# Designing a minibinder against SixA

The target is the phosphohistidine phosphatase SixA from Leptonema illini.

Target sequence: MKLVLMRHAEAVEVPEKGERALTAKGHRDAEKMGRMLRSSGWQWTEVRSSPVLRARQTAEHIAPLLHTQHRIDPLLQPGVTPEQFLGGLDGLVQSSAQLCIFHMPDIAYVASRLLGIESSHLFFSPGSALAVNMASRGGECIQIFQYQPDFIG

Starting binder sequence: MKTLEELRKMSAKEIIEEAKRVFRRDYDLFEAFVKEVAPGVKRGKDEPLDDYLARVAEAAEGERERVAEKFEEYMKFYERFERYQ

Modelled complex:
């Protein structure tokens, strides 16, 4: 089964009102990433996002493109630990893919735990994603790819 | 870039000001750092950023060694981020 870790797309620094929303570039990048993920041909069971606006907006672009449902997941709020994240992965379906949209630095710590790589060596720009193949046994997660919006043609 | 040894000689206020400067191109990373070092300090609706950061610094000073260690950790992410820009 496949797990894709994605940092929400670019957001404004200072909101005019309420929460920080995606920039115009952030909206375009979320759509680009959705089209790239769709091109994988994978069967997507779910798009999970952090509850903050910028992550929800990223997911709203992508879930329709992947023909699946967007679930707002409080577990993915800023501050989630690798242990909390992995504990919340119950119910993953074999031969399918799940997308999780959340935050730096949490996403780097999660990826570090999955791949056994120092977190300081993992790079997540806004809107970038890392796909891993989840082994049924610990320590056998394999990186499939890492993409960022600026490299999608 | 400041070393951990240099950061350990700084107050929490100085570290937070350095973080504001260093992370100027990745506000999400800056915001994540600030919230981690003083999680109980919330920014008021109309509170100027500098006033908020002053309250964060005051709350974090008693743990400034941990603040320095966290800033070094976040700097490593940012240094890698800049290399890919």
């Amino acid at each position: 089964m496949k797990l894709v870790l994605m940092r929400h797309a670019e957001a404004v620094e200072v909101p005019e009102k309420g929460e920080r929303a995606l920039t115009a570039k952030g909206h375009r990048d979320a759509e680009k990433m959705g089209r790239m993920l769709r091109s994988s041909g994978w069967q997507w069971t779910e798009v999970r996002s952090s509850p903050v606006l910028r992550a929800r907006q990223t997911a709203e672009h992508i879930a329709p493109l992947l023909h699946t449902q967007h679930r707002i997941d409080p577990l993915l709020q800023p501050g989630v630990t690798p242990e909390q994240f992995l504990g919340g992965l119950d119910g993953l379906v074999q031969s399918s893919a799940q997308l999780c949209i959340f935050h730096m630095p949490d996403i780097a710590y999660v990826a570090s735990r999955l791949l056994g790589i120092e977190s300081s060596h993992l790079f997540f720009s806004p809107g970038s994603a890392l796909a891993v193949n989840m082994a049924s046994r610990g320590g056998e997660c394999i990186q499939i790819f890492q993409y960022q919006p600026d490299f999608i043609g | 870039m400041k070393t951990l040894e240099e950061l350990r000689k700084m107050s929490a206020k100085e570290i937070i000001e350095e973080a504001k400067r260093v992370f100027r191109r990745d506000y999400d990373l800056f915001e994540a750092f600030v919230k981690e070092v003083a999680p109980g300090v919330k920014r008021g609706k109309d509170e100027p950023l500098d006033d908020y950061l002053a309250r964060v610094a005051e709350a974090a000073e008693g743990e400034r060694e941990r603040v320095a260690e966290k800033f070094e950790e976040y700097m490593k992410f940012y240094e890698r981020f800049e290399r890919y820009q």

All structures here are predicted, and each effect on binding is judged from their computed interface scores rather than measured.

## The binder's two contact helices and adjoining loop

Design 1. With the starting binder as the reference, what does E31H/E73D do in helices 3 and 5?

Result: It is predicted to weaken binding. Glu31 forms salt bridges with target Arg20 and Arg54, while Glu73 lies against target Tyr109 and hydrogen-bonds to it. The new pose is uncertain, but losing a negative charge beside two arginines is a plausible cost.

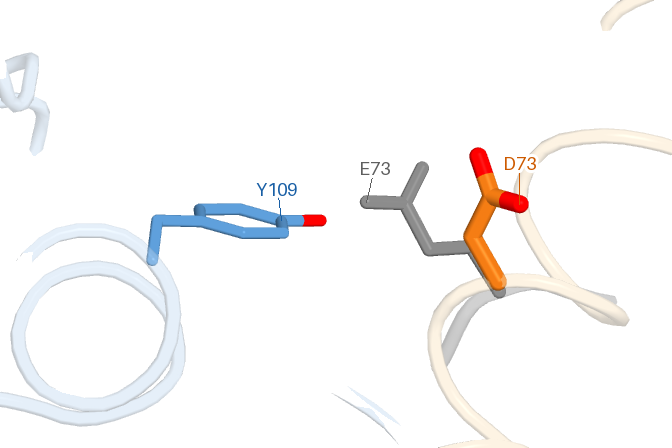
E73D beside target Tyr109, with the old side chain gray, the new one orange and the target blue. Here and below, any dashes link polar atoms that lie close in one sampled model; the description keeps to bonds found in a majority of the models.

Design 2. How does R24Q/L29K, in helix 3 and the preceding loop, compare?

Result: It ranks far worse. Arg24 only grazes target Glu13, and Leu29 brushes target Arg7 and Met104. No reliable pose emerges, though a lysine near Arg7 could bring like charges together.

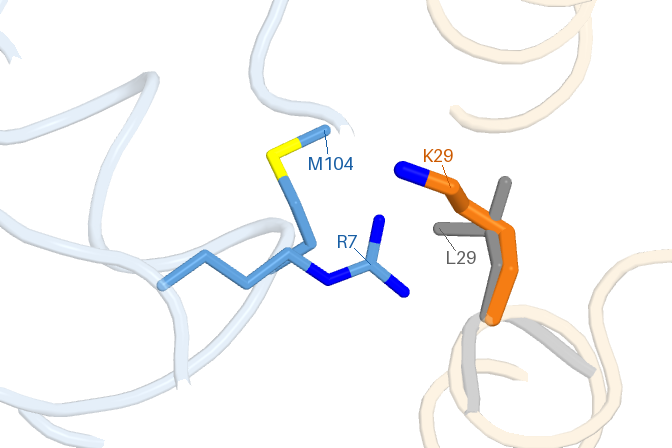
L29K laid onto the reference pose, near target Arg7 and Met104.

Design 3. What follows from L29Q/Y84L, with an edit in each helix?

Result: The pair is expected to reduce affinity sharply. Position 29 turns polar, and position 84 loses the ring that rests on target Phe123. Either could cost hydrophobic contact, but the binder cannot be placed with confidence.

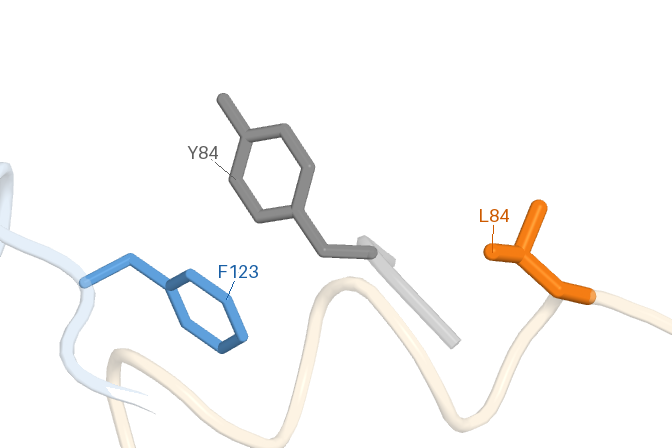
Y84L laid onto the reference pose, beside target Phe123.

Design 4. Does Y27L/E73N help or hurt?

Result: It is inferior by the score. Tyr27 in helix 3 lies against target Glu13 and Arg20, which leucine may cover less well, and asparagine may fall short of target Tyr109. An uncertain pose leaves both ideas tentative.

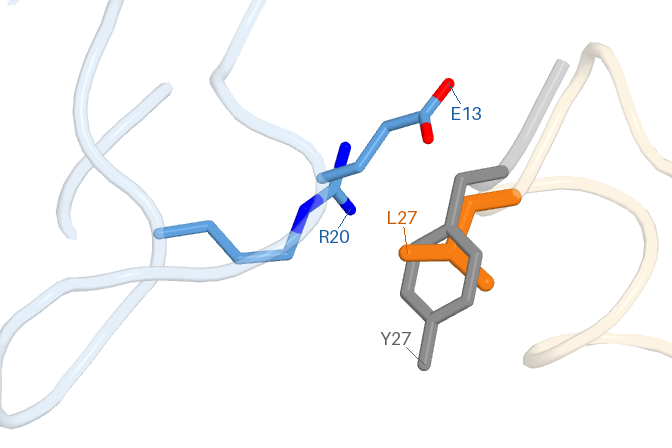
Y27L beside target Glu13 and Arg20.

Design 5. What happens when R25K/R80Q replaces arginines in the loop and helix 5?

Result: The edits are predicted to stabilize the complex, and this design becomes the reference. Position 25 has no lasting target contact before or after. Gln80 stays against target Phe123 but gives up arginine's packing and backbone hydrogen bond with target His121. These contacts do not explain the gain.

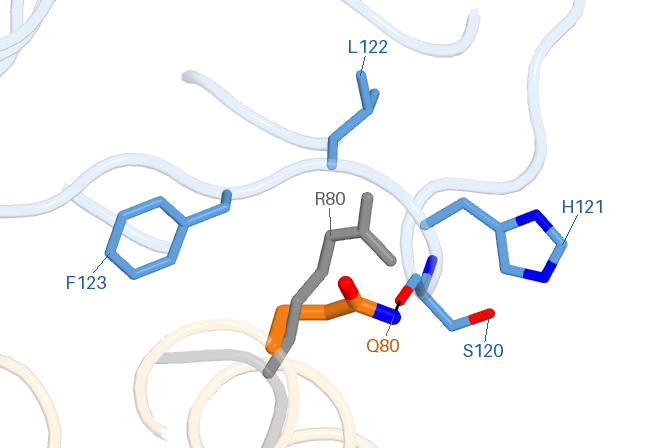
R80Q with target Ser120, His121, Leu122 and Phe123.

Design 6. How does the binder fare with two serines, D28S/K76S?

Result: It ranks worse. In the reference, Asp28 of helix 3 pairs with target Arg20 and Arg54, and Lys76 of helix 5 meets target Ser120. Neutral serine cannot make salt bridges, a likely cost, although the new pose is unreliable.

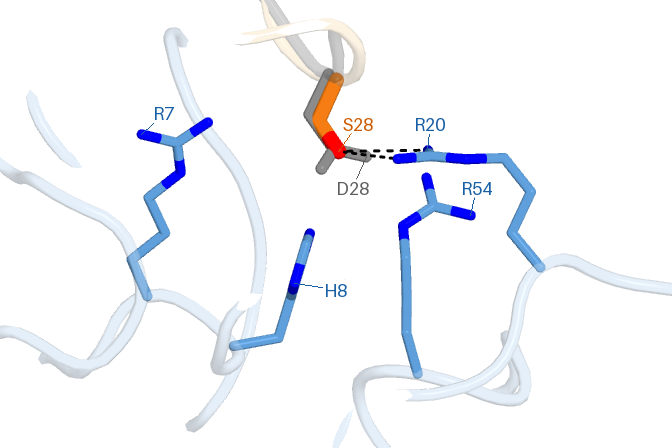
D28S among target Arg7, His8, Arg20 and Arg54.

## The aromatic face of helix 5 and the charges around helix 3

Design 7. What comes of changing two rings in helix 5 with F77H/F81W?

Result: This is predicted to destabilize the complex. Phe77 nestles among target Met104, Pro105, Ala108, Tyr109 and Ser119, of which His77 keeps only Met104 and Ser119. Trp81 retains phenylalanine's contacts with target Phe123 and Ser125. The likelier cause is thus the smaller, more polar ring at 77 in a largely hydrophobic patch.

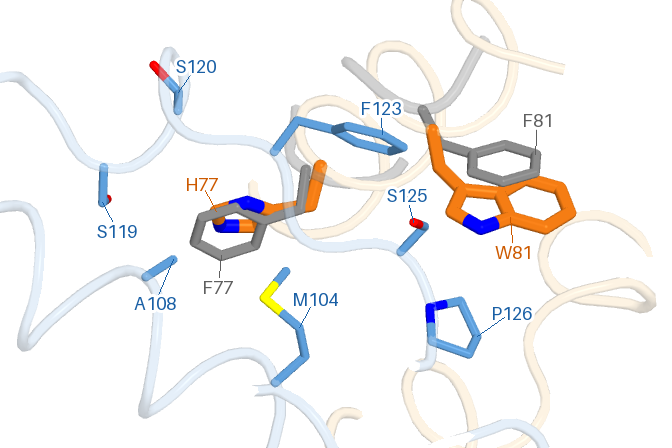
F77H/F81W with target Met104, Ala108, Ser119, Ser120, Phe123, Ser125 and Pro126.

Design 8. Where does K35R/F77W rank against the reference?

Result: It ranks better, and both edits carry forward. Trp77 keeps phenylalanine's partners, adds target Ser120 and Phe123, and hydrogen-bonds to the backbone of target Ser119, as its larger ring and NH group allow. In helix 3, Arg35 reaches target Pro78, where lysine had no steady contact. Either edit may supply the gain, which comes although binder Glu73 stops packing against target Tyr109.

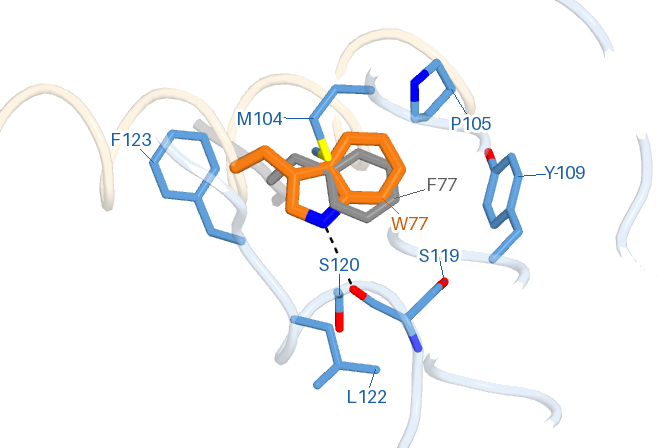
F77W with target Met104, Pro105, Tyr109, Ser119, Ser120, Leu122 and Phe123.

Design 9. What is the effect of D28S/E73R?

Result: It is expected to reduce affinity. Ser28 offers a hydrogen bond to target Arg20 in place of salt bridges to Arg20 and Arg54. Arg73 merely skims target Tyr109, losing glutamate's hydrogen bond. Weaker attraction to the target's arginines would also fit design 6.

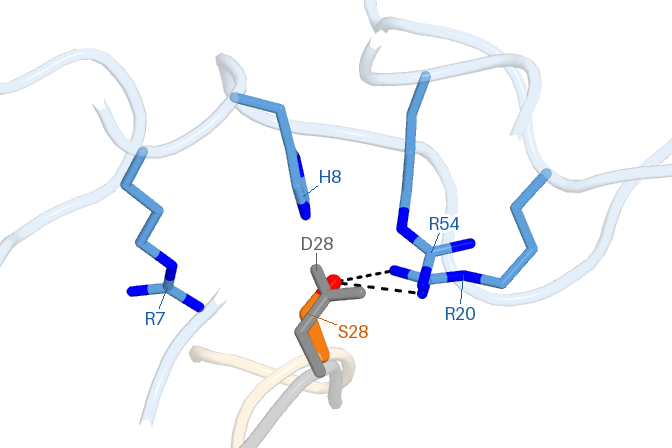
D28S facing target Arg7, His8, Arg20 and Arg54.

Design 10. How does R35K/F81H change predicted binding?

Result: It is predicted to weaken binding. Restoring Lys35 loses the contact with target Pro78. His81 still meets target Phe123 and Pro126, but may suit these nonpolar partners less well than phenylalanine does.

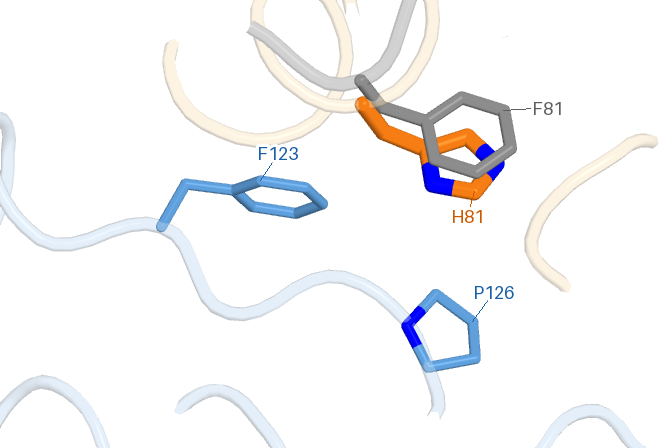
F81H against target Phe123 and Pro126.

Design 11. What does D26R/F81A do across the loop and helix 5?

Result: The design is inferior by the score. Reversing the charge at 26 removes the salt bridge to target Arg7, and Ala81 keeps target Phe123 but loses Pro126.

Elsewhere, binder Asp28 trades target Arg54 for Arg7, while binder Tyr27 and Leu29 lose their packing against target Arg20 and Met104, respectively. New contacts from binder Glu36 to target Tyr109 and binder Glu73 to target Ser119 apparently do not compensate.

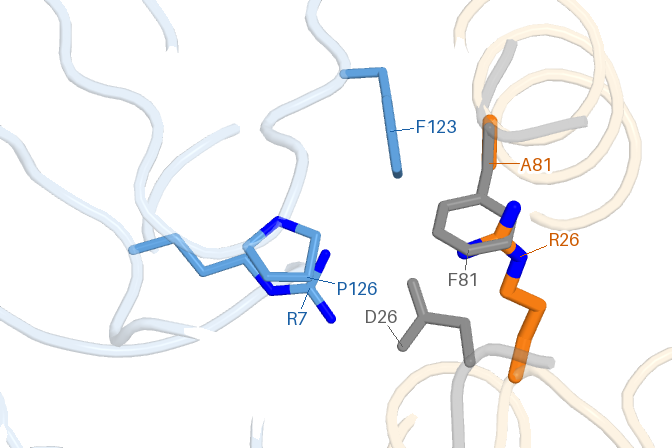
D26R/F81A with target Arg7, Phe123 and Pro126.

## Along helix 3 and its neighbours

Design 12. What happens when E36R/E73Q replaces a glutamate in each helix?

Result: It ranks worse. Both glutamates hydrogen-bond to target Tyr109 in the reference. Gln73 preserves its bond while Arg36 makes only glancing contact, which suggests a cost at 36. Binder Leu29 also loses its packing against target Met104.

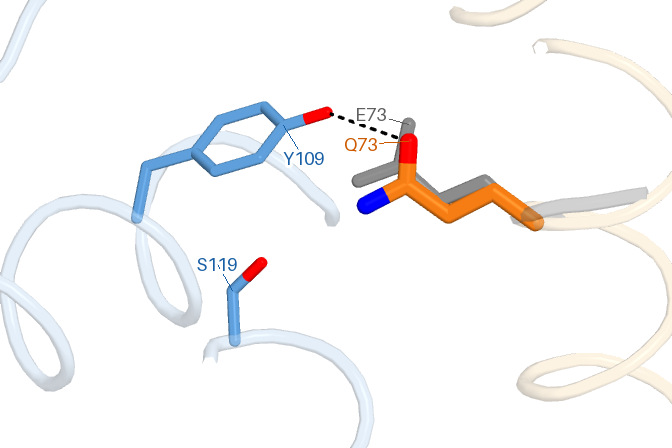
E73Q near target Tyr109 and Ser119.

Design 13. How does A32D/R35K, both in helix 3, fare?

Result: It is predicted to destabilize the complex greatly. Ala32 sits at the edge of target Met104 and Pro105, nonpolar surroundings that may not tolerate a charge. Arg35, which meets target Pro78, is replaced too. Without a dependable pose, the cause stays open.

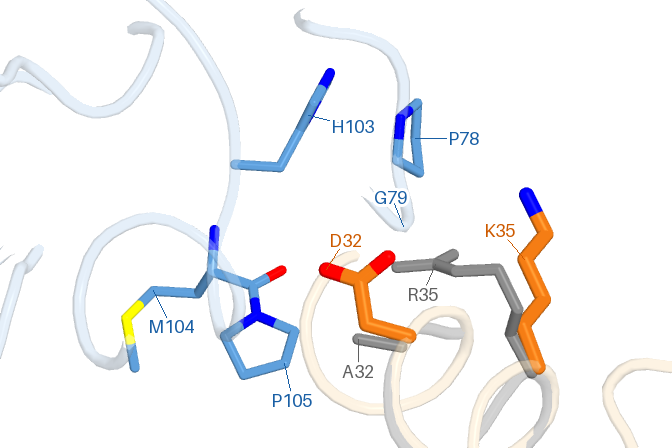
A32D/R35K with target Pro78, Gly79, His103, Met104 and Pro105.

Design 14. What about A32E/E36Y in the same helix?

Result: The pair is expected to reduce affinity. Glu32 settles against target Pro105, while Tyr36 loses the hydrogen bond to target Tyr109 and finds no steady partner. That loss, or a carboxylate against a nonpolar ring, could account for the outcome.

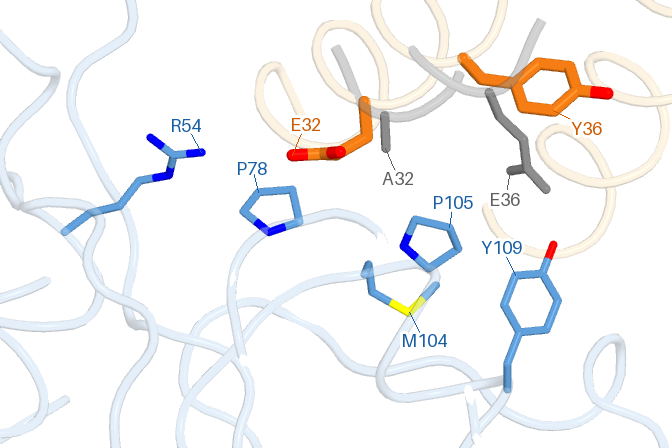
A32E/E36Y with target Arg54, Pro78, Met104, Pro105 and Tyr109.

Design 15. What follows when L29Q/E31L rearranges the polar and nonpolar side chains of helix 3?

Result: The design is far inferior by the score. It replaces both the leucine resting on target Met104 and the glutamate bridging target Arg20 and Arg54. Its pose is uncertain, but designs 1 to 3 also fit a preference for a hydrophobic residue at 29 and an acid at 31.

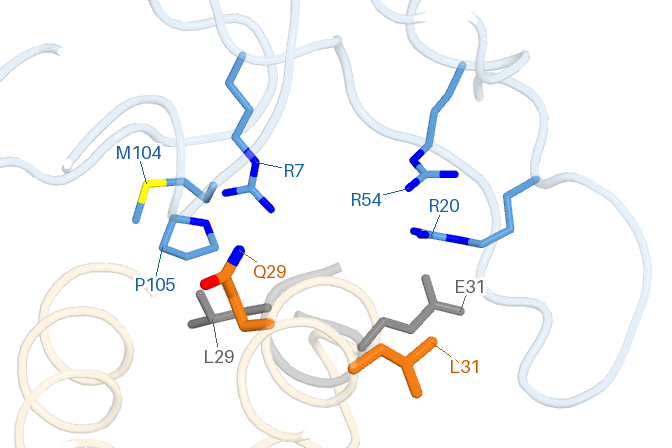
L29Q/E31L with target Arg7, Arg20, Arg54, Met104 and Pro105.

Design 16. What does D26A/Y27N do where the loop enters helix 3?

Result: It is predicted to weaken binding severely. Alanine cannot reproduce Asp26's salt bridge to target Arg7, and asparagine lacks the broad ring that Tyr27 lays against target Glu13 and Arg20. Both may matter, though the new contacts cannot be read reliably.

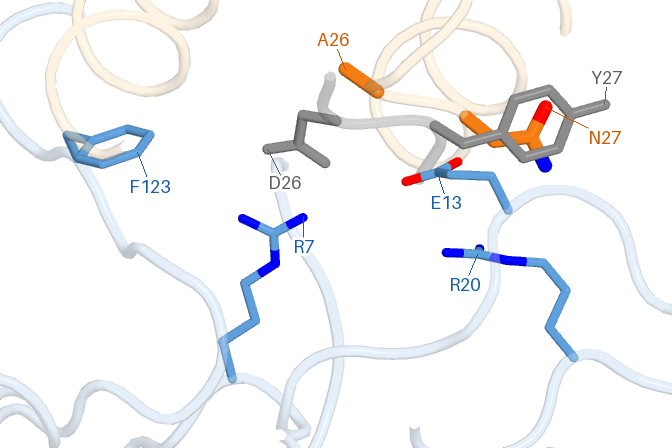
D26A/Y27N with target Arg7, Glu13, Arg20 and Phe123.

Design 17. How does R35Y/Q80E compare with the reference?

Result: It ranks worse. Tyr35 meets target Gly79 instead of Pro78, Glu80 stays on target Phe123, and binder Glu73 gains a hydrogen bond to target Ser119. Losing Pro78, as in design 10, or placing an acid beside Phe123 may outweigh that bond.

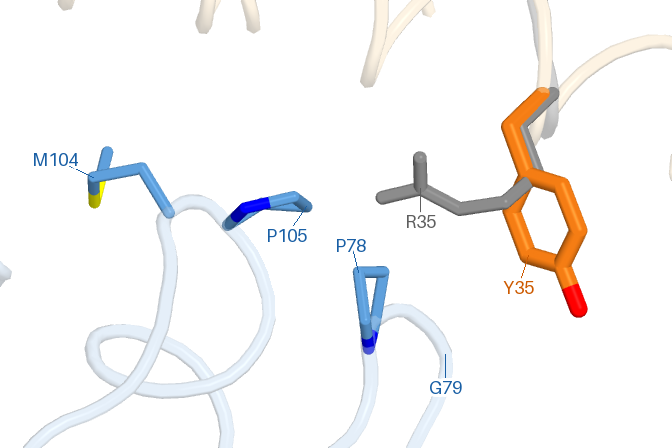
R35Y near target Pro78, Gly79, Met104 and Pro105.

## Around target Ser120 and Pro105

Design 18. What is the effect of E73I/Y84S in helix 5?

Result: It is expected to enhance affinity and becomes the reference. Ile73 exchanges the hydrogen bond to target Tyr109 for packing against target Ser120, while binder Glu36 now lies against Tyr109. Tyr84 only brushes target Gln148 by this stage, and Ser84 lightly touches target Ser125, Gln148 and Asp150. A nonpolar side chain may suit 73 better than the polar ones tried, but neither edit is tested alone.

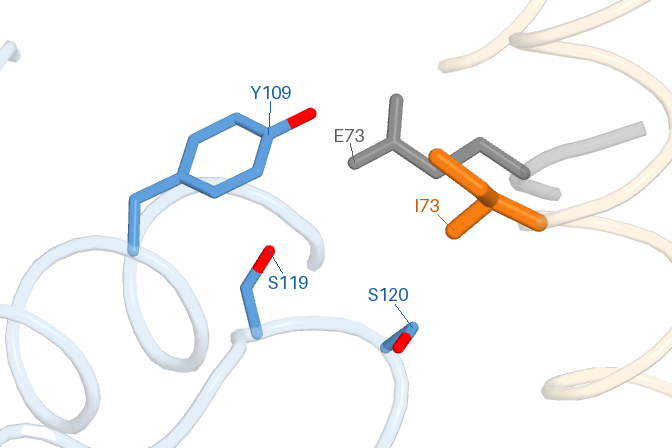
E73I with target Tyr109, Ser119 and Ser120.

Design 19. What does K2F/A32G do in the N-terminal loop and helix 3?

Result: It is predicted to strengthen binding, and both edits are kept. Position 2 has no steady target contact in either form. Gly32 still grazes target Pro105 but no longer Met104. Binder Asp28 gains a salt bridge to target Arg7, and binder Arg35 adds target Gly79. Removing the methyl group may let helix 3 settle closer, though a contribution from Phe2 cannot be excluded.

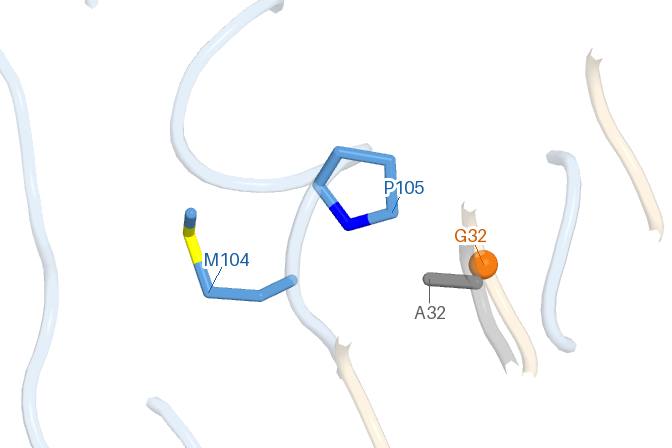
A32G beside target Met104 and Pro105.

## The whole interface

The best design overall is design 19, which carries K2F/R25K/A32G/K35R/E73I/F77W/R80Q/Y84S. It ranks far better than the start, and its interface is predicted with confidence.

Final binder sequence: MFTLEELRKMSAKEIIEEAKRVFRKDYDLFEGFVREVAPGVKRGKDEPLDDYLARVAEAAEGERERVAEKFEIYMKWYEQFERSQ

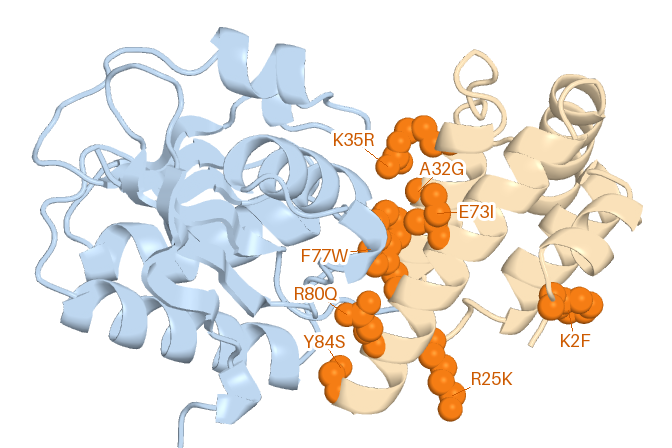
The whole final complex, with the target pale blue, the binder pale orange and side chains that differ from the start as orange spheres.

The predictions favor acids facing the target's arginines. Binder Asp26 pairs with Arg7, binder Glu31 with Arg20 and Arg54, and binder Asp28 with all three while hydrogen-bonding to target His8. Among these acids, an aromatic Tyr27 covers target Glu13 and Arg20, and a hydrophobic Leu29 meets target Met104. Further along helix 3, the favored combination is a minimal residue at 32, arginine at 35 against target Pro78 and Gly79, and glutamate at 36 against target Tyr109.

On helix 5, they favor tryptophan at 77, spanning the target patch that includes Met104, Tyr109 and Phe123 and bonding to the Ser119 backbone. Phenylalanine suits 81 against target Phe123 and Pro126, with isoleucine at 73 and neutral glutamine at 80 beside target Ser120. Binder Lys70 and Tyr74 contact target Tyr109 and Pro105, respectively, but are never varied.

Since the edits come in pairs, each single-position preference is an inference. Taken together, the predictions argue against removing the binder's acids at 26, 28, 31 or 36, making 29 polar, putting an acid at 32, or shrinking the aromatic side chains at 27, 77 and 81.